User: The target is a plasmid stabilization system protein from Methanomicrobiales: MPYEILIPRHVERQIRKIPKKTVSRILDDLEGFADCPDYQRYDVRRIVGSPKTAPRYRMRSGNYRVIFFILHDRLVIEVISIRRKKTGMEY

The starting nanobody, numbered sequentially along its chain, is: EVQLQESGGGLVQAGGSLRLSCAASGRGINSYNIGWFRQAPGKEREFVAEIVLLLGDTYYADSVKGRFTISRDNAKNTVYLQMNSLKPEDTAVYYCAAKRYSARVYRYWGQGTQVTVSS

Structure prediction before any mutation:
Amino acid sequence: MPYEILIPRHVERQIRKIPKKTVSRILDDLEGFADCPDYQRYDVRRIVGSPKTAPRYRMRSGNYRVIFFILHDRLVIEVISIRRKKTGMEY
Amino acid sequence: EVQLQESGGGLVQAGGSLRLSCAASGRGINSYNIGWFRQAPGKEREFVAEIVLLLGDTYYADSVKGRFTISRDNAKNTVYLQMNSLKPEDTAVYYCAAKRYSARVYRYWGQGTQVTVSS
């Protein structure tokens, strides 16, 4: 049963600042995870220190990180932010 | 992959109105742009309107601006083309098409629906 992806308005504003090809790649990865959640395959990890009642997850897609909630009761992945890795720093 | 099904075509008198529907199905439909194209007999297929589902932006050919409106029903993954003030030159087969947000060309096409505007 696939998850629906919810993109709030503040994330839409972030998307407008990202190159279209990069956005399409990010959405491919996020949609793949939403269809069949495989944390290892899609490089998804729970963010350390996030509350147990509202855990946050991070997916890496190229030079970008997608931060989101997984709302299991509604089958929704709610995007919180899409951020580029800092310039000049490869960790 | 995306599947598209048009409906709502028909015969209408000049000055009349008609609403076309494009039912979209497939994975990740919100990451696509949905467009309407038309092709009159003996002419090349031409762009009519587009909606960027991801962001809600809409675009129109000059020949239809002010007369046609593209919109979506979020609950049903359906895109509409409301056609007002129809003219005989709007007579064509209308196609719903989809492309990925970043793509330059429309890859997925419906079967088409005939719109005939009588004078």

Advisor: All structures and binding effects discussed here are computed, not measured.

User: The first variant is Gly28Arg + Ser102Ala. In the binder's CDR1, Gly28 only grazes target Glu31, while Ser102 in CDR3 rests against Lys20 and Lys21 and hydrogen-bonds to Ser24. Is predicted binding up, down or flat?

Advisor: Up, and this becomes the working design. Arg28 lies against target Glu31, forms a salt bridge with Asp35 and hydrogen-bonds to the Tyr3 backbone. Ala102 keeps the lysine contacts and the backbone bond to Ser24, losing the side-chain bond. Binder Arg100 also gains a bridge to Glu31. Added positive charge beside acidic residues is a plausible cause, though the mutations are not separated.

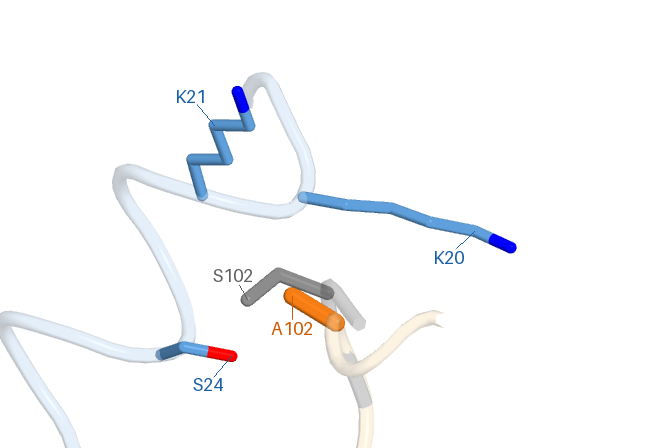
Ser102Ala beside target Lys20, Lys21 and Ser24, with the old side chain gray, the new one orange and target residues blue. In every panel, a dashed line is a polar contact in that particular model; a bond that most other predictions lack is treated as absent in the text.

User: Tyr101 in CDR3 leans on target Lys20 and Val23. Is binding gained or reduced with Tyr101Asn?

Advisor: Greatly reduced, in the prediction. The binder adopts a different pose, with Asn101 touching target Leu27 and hydrogen-bonding to Ser24, Asp28 and Glu31. Those bonds do not compensate, which suggests the aromatic ring helps hold the original arrangement.

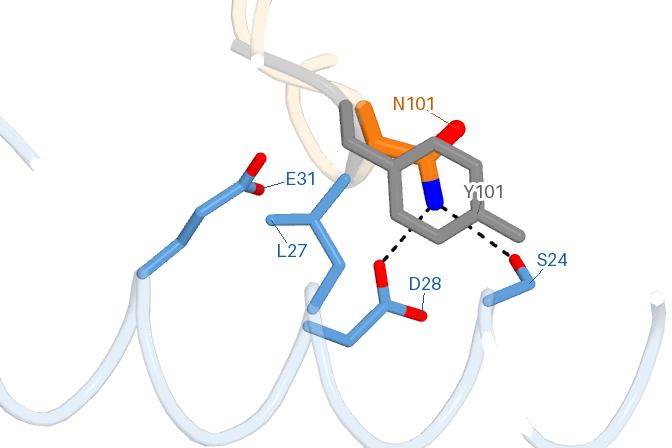
Tyr101Asn with target Ser24, Leu27, Asp28 and Glu31, the old binder overlaid on the new pose.

User: Binder Ser31 in CDR1 hydrogen-bonds to target Glu31. How does Ser31Arg compare with the working design?

Advisor: It is predicted to outperform it and is carried forward. Arg31 forms salt bridges with target Asp28 and Glu31, lies along Leu27 and hydrogen-bonds to the Ser24 backbone, although binder Ala102 loses its bond to Ser24. A long, positive side chain seems well suited to the acidic side of this helix.

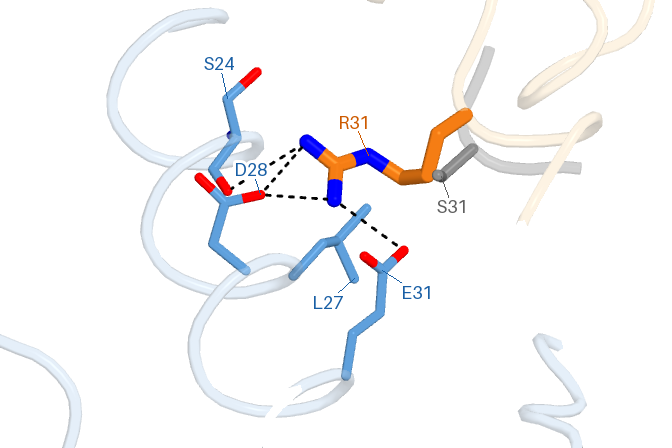
Ser31Arg with target Ser24, Leu27, Asp28 and Glu31.

User: Arg104 in CDR3 has no lasting contact with the target. Does Arg104Lys send binding up, down or flat?

Advisor: About flat, as modelled, so the working design stays. Lys104 makes no lasting contact either, and exchanging positive residues away from the interface probably changes little.

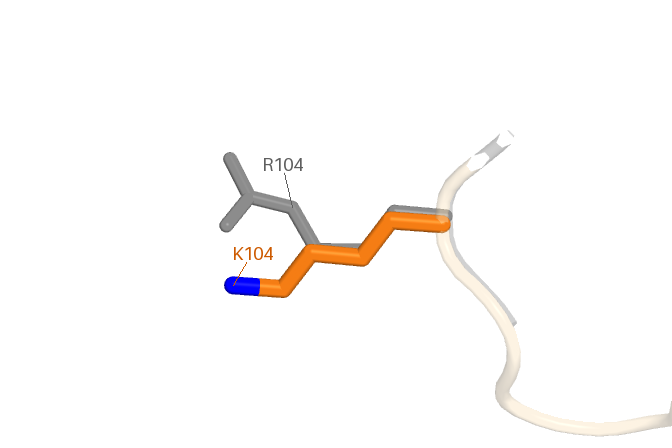
Arg104Lys, with no target residue near enough to draw.

User: Next is Ile29Leu + Ala102Asp + Arg104Lys. Of the old residues, only Ala102 steadily touches the target, at Lys20 and Lys21. Is binding gained or reduced?

Advisor: Gained, by prediction, and all three mutations enter the working design. Asp102 keeps the lysine contacts and hydrogen-bonds to target Ser24, while binder Arg100 loses its bridge to Glu31. Leu29 and Lys104 stay off the target. Asp102 is the likeliest contributor, since a negative charge should suit the nearby lysines, but no salt bridge appears and an indirect effect of Leu29 remains possible.

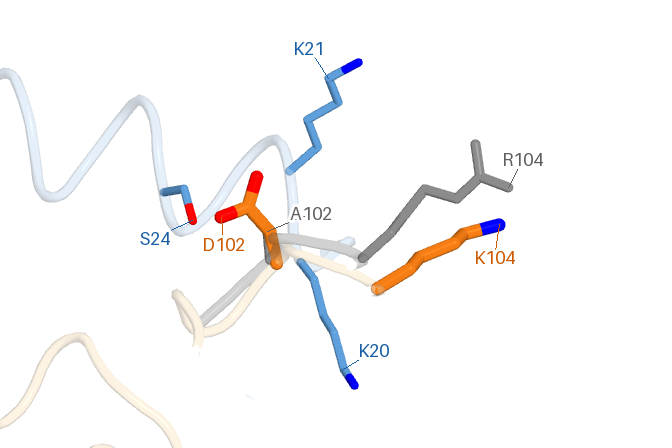
Ala102Asp and Arg104Lys, with target Lys20, Lys21 and Ser24.

User: Leu54 in CDR2 sits against target Leu27, and Tyr101 against Lys20 and Val23. How does Leu54Tyr + Tyr101Thr compare with the working design?

Advisor: It is predicted to fall far short. No reliable binding arrangement emerges, so there are no new contacts to interpret. Losing the ring at 101 may be enough, as it seems to be with asparagine, and the effect of Tyr54 is unresolved.

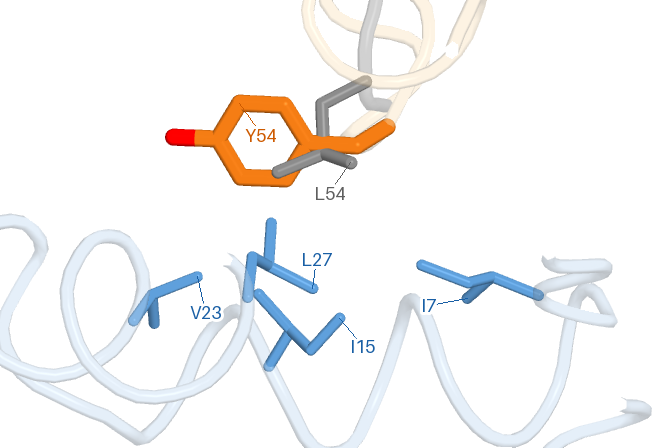
Leu54Tyr with target Ile7, Ile15, Val23 and Leu27.

User: Consider Arg31Ser + Val52Arg + Asp57Glu. Arg31 bridges to target Asp28 and Glu31. In CDR2, Val52 has no steady contact and Asp57 pairs with target Arg16. Up, down or flat?

Advisor: Far down in the prediction, and the binder's placement is again uncertain. Returning to serine undoes an earlier gain and probably costs something. The bulk of Arg52 or the extra length of Glu57 could add to that, but their shares are unknown.

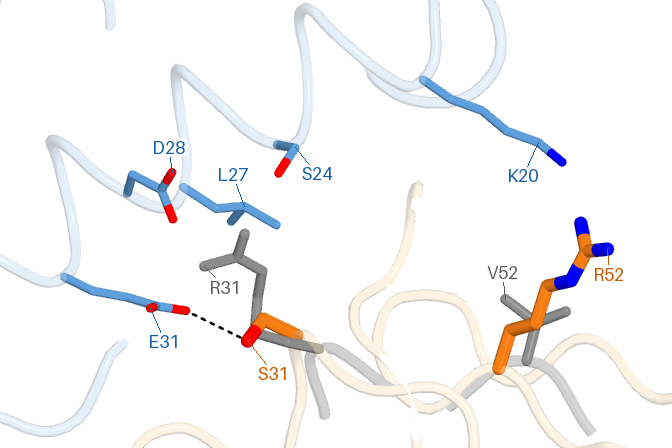
Arg31Ser and Val52Arg with target Lys20, Ser24, Leu27, Asp28 and Glu31.

User: Binder Arg28 now bridges to target Glu4 and Asp35, touches Glu31 and bonds to the Tyr3 backbone. Is binding gained or reduced with Arg28Asp?

Advisor: The computed binding is sharply reduced. Asp28 loses the bridges and the backbone bond, and puts its negative charge close to target Glu31. A new contact between binder Arg27 and target Pro2 does not make up for it. Attraction has apparently become repulsion, supporting the value of a positive residue here.

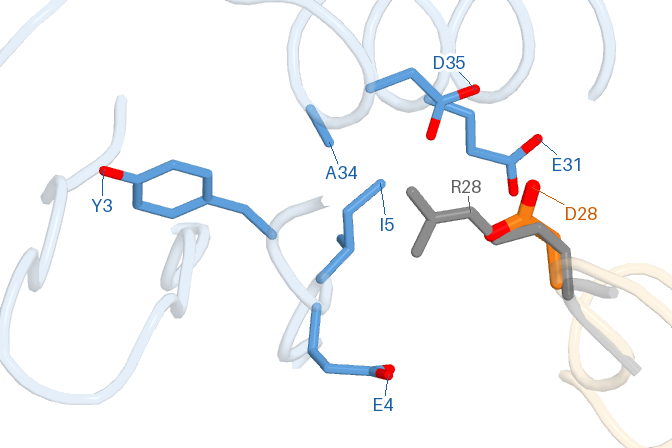
Arg28Asp with target Tyr3, Glu4, Ile5, Glu31, Ala34 and Asp35.

User: Arg27 in CDR1 pairs with target Asp35, and Asp102 touches Lys20 and Lys21 while bonding to Ser24. How does Arg27Lys + Asp102Tyr fare against the working design?

Advisor: It is expected to underperform. Lys27 preserves the salt bridge, whereas Tyr102 touches the same neighbours as aspartate without the hydrogen bond. That points toward position 102, which also loses its charge, though neither mutation is tested alone.

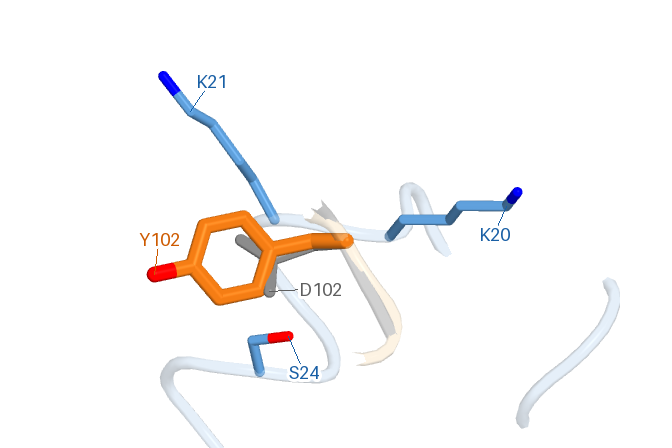
Asp102Tyr with target Lys20, Lys21 and Ser24.

User: Besides its salt bridges, binder Arg31 contacts target Leu27 and the Ser24 backbone. Is Arg31Lys up, down or flat?

Advisor: Essentially flat in the prediction, and the working design keeps arginine. Lys31 still bridges to target Asp28 and Glu31. The Leu27 and Ser24 contacts disappear, as does the bridge from binder Arg28 to Glu4, at little apparent cost. The main requirement here seems to be a positive charge with enough reach.

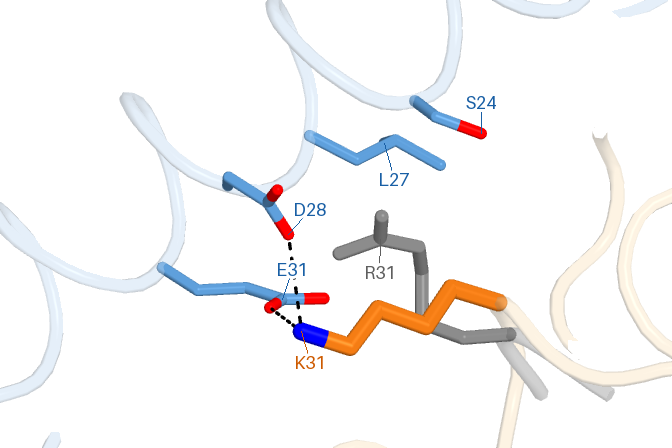
Arg31Lys with target Ser24, Leu27, Asp28 and Glu31.

User: Leu55 in CDR2 nestles against target Glu12, Ile15 and Arg16, with a backbone hydrogen bond to Arg16. Does Leu55Thr gain or reduce binding?

Advisor: It reduces predicted binding. Thr55 keeps its hold on Arg16 but no longer reaches Glu12 or Ile15. Binder Leu54 picks up Ile15 and framework Arg72 pairs with Glu12, yet these are not enough. The shorter, more polar threonine probably covers this helix less well.

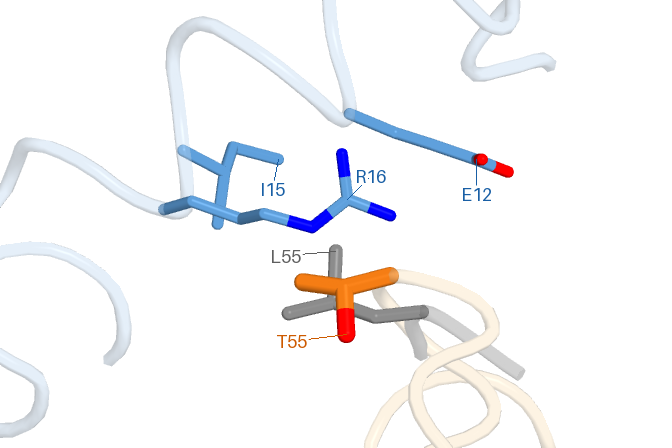
Leu55Thr with target Glu12, Ile15 and Arg16.

User: What about Leu55Phe + Asp102Asn, changing both the leucine at target Glu12, Ile15 and Arg16 and the aspartate at Lys20, Lys21 and Ser24?

Advisor: It is predicted to do far worse than the working design. Phe55 shifts to target Ile15, Lys20 and Val23, losing the bond to Arg16. Asn102 still bonds to Ser24 but leaves the lysines. Binder Asp57 switches from Arg16 to Lys20, and Tyr101 loses Val23. The mutations together appear to unsettle both CDR2 and CDR3.

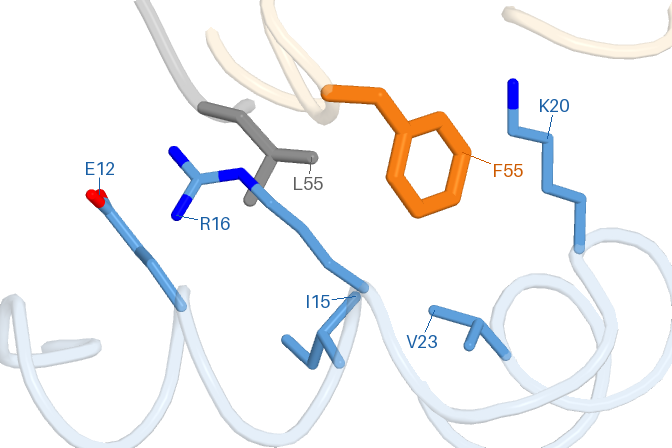
Leu55Phe with target Glu12, Ile15, Arg16, Lys20 and Val23.

User: Tyr101Ile replaces the ring that rests on target Lys20 and Val23. Up, down or flat?

Advisor: Steeply down, as computed. Ile101 only brushes Lys20 and misses Val23, and a new bond from binder Arg31 to target Ser24 does not offset that. Being hydrophobic seems insufficient here; tyrosine's reach and flat shape probably matter.

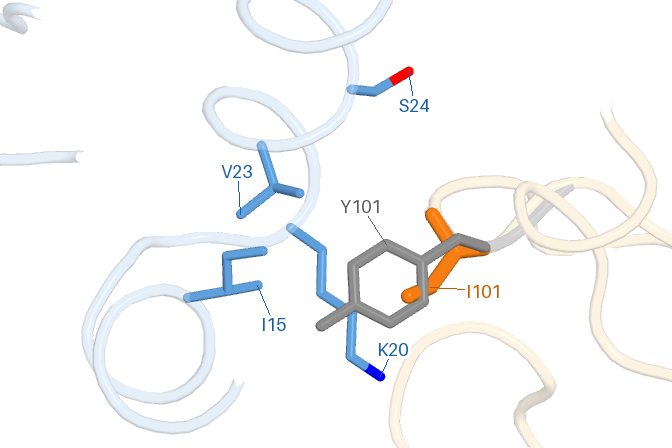
Tyr101Ile with target Ile15, Lys20, Val23 and Ser24.

User: Binder Arg27 pairs with target Asp35, Arg31 with Asp28 and Glu31, and Arg100 in CDR3 with Asp28. Is binding gained or reduced with Arg27Phe + Arg31Ser + Arg100Tyr?

Advisor: Heavily reduced, in the prediction. Phe27 and Tyr100 find no steady partner, and Ser31 manages only a hydrogen bond to target Glu31. Stripping so much positive charge from opposite an acidic surface is the likely cause, though the loss cannot be divided among the mutations.

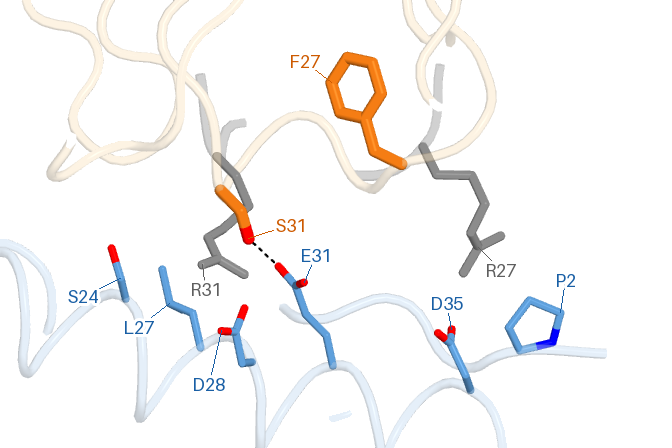
Arg31Ser and Arg27Phe with target Pro2, Ser24, Leu27, Asp28, Glu31 and Asp35.

User: How does Leu55Phe alone compare with the working design, where the leucine meets target Glu12, Ile15 and Arg16?

Advisor: It is expected to underperform. Phe55 touches the same residues but loses the backbone bond to Arg16, perhaps because the ring is too bulky to sit as leucine does. The drop is smaller than with Asp102Asn included, which suggests that removing the charge at 102 has its own cost in that pairing.

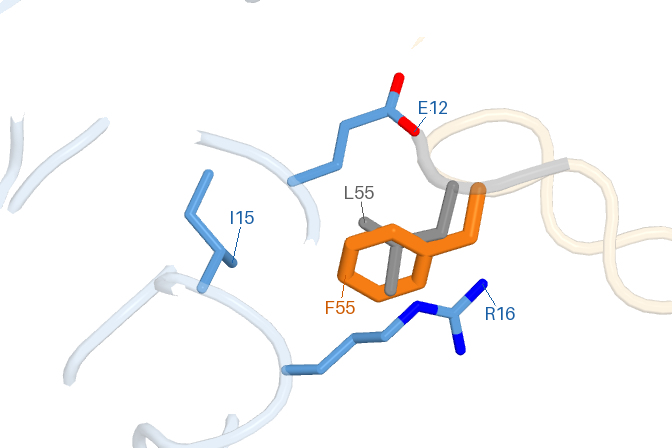
Leu55Phe with target Glu12, Ile15 and Arg16.

User: Take Leu54Val + Leu55Ile + Tyr101Trp. Leu54 touches target Leu27, Leu55 covers Glu12, Ile15 and Arg16, and Tyr101 meets Lys20 and Val23. Up, down or flat?

Advisor: Far down, by prediction. Val54 only skims the target, and Ile55 keeps Ile15 and Arg16 but loses Glu12. Trp101 retains tyrosine's partners and adds Ile15, while binder Asp102 loses Lys21. All three remain hydrophobic, so shape is the likely problem, though no single mutation can be blamed.

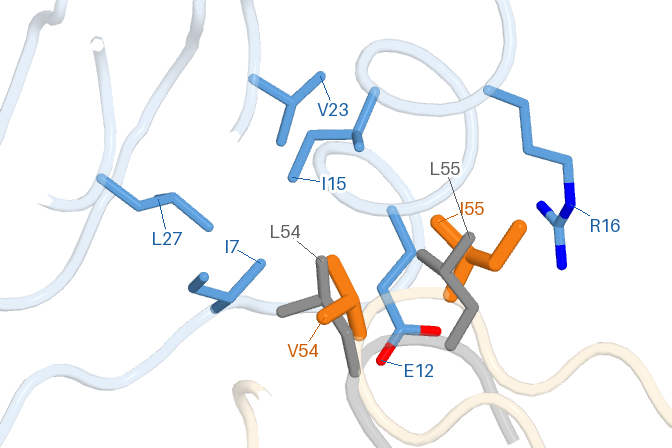
Leu55Ile and Leu54Val with target Ile7, Glu12, Ile15, Arg16, Val23 and Leu27.

User: Which design is best overall?

Advisor: The working design carrying Gly28Arg + Ile29Leu + Ser31Arg + Ser102Asp + Arg104Lys. It is predicted to bind far better than the starting nanobody, with a confidently modelled interface.

Its sequence is: EVQLQESGGGLVQAGGSLRLSCAASGRRLNRYNIGWFRQAPGKEREFVAEIVLLLGDTYYADSVKGRFTISRDNAKNTVYLQMNSLKPEDTAVYYCAAKRYDAKVYRYWGQGTQVTVSS

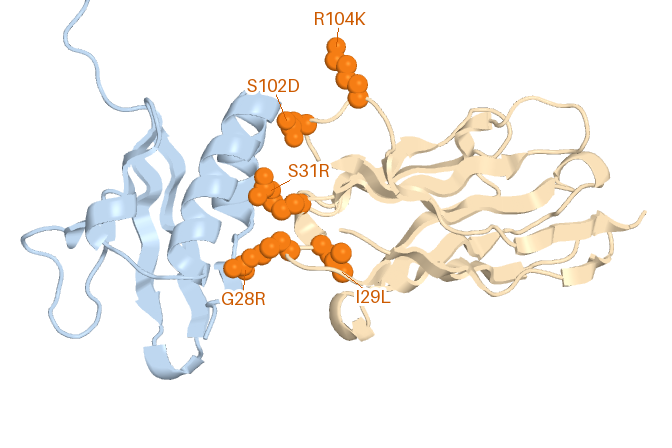
The whole final complex, target pale blue and binder pale orange, with side chains that differ from the start as orange spheres.

User: What does this target want from a binder?

Advisor: The predictions favor long, positive side chains facing target Glu4, Asp28, Glu31 and Asp35. That means arginine at binder position 28 and arginine or lysine at 31, supported by Arg27 and Arg100. Toward the target's basic residues they favor aspartates, with Asp57 pairing with Arg16 and Asp102 bonding to Ser24 beside Lys20 and Lys21, though these positions are only changed in combinations.

The nonpolar contacts appear to need particular shapes: Tyr101 against target Lys20 and Val23, Leu55 against Glu12, Ile15 and Arg16 and, less certainly, Leu54 against Leu27. The predictions argue against negative charge at binder position 28, stripping the arginines that face the acidic patch, a smaller or bulkier residue at 55, and giving up the tyrosine at 101.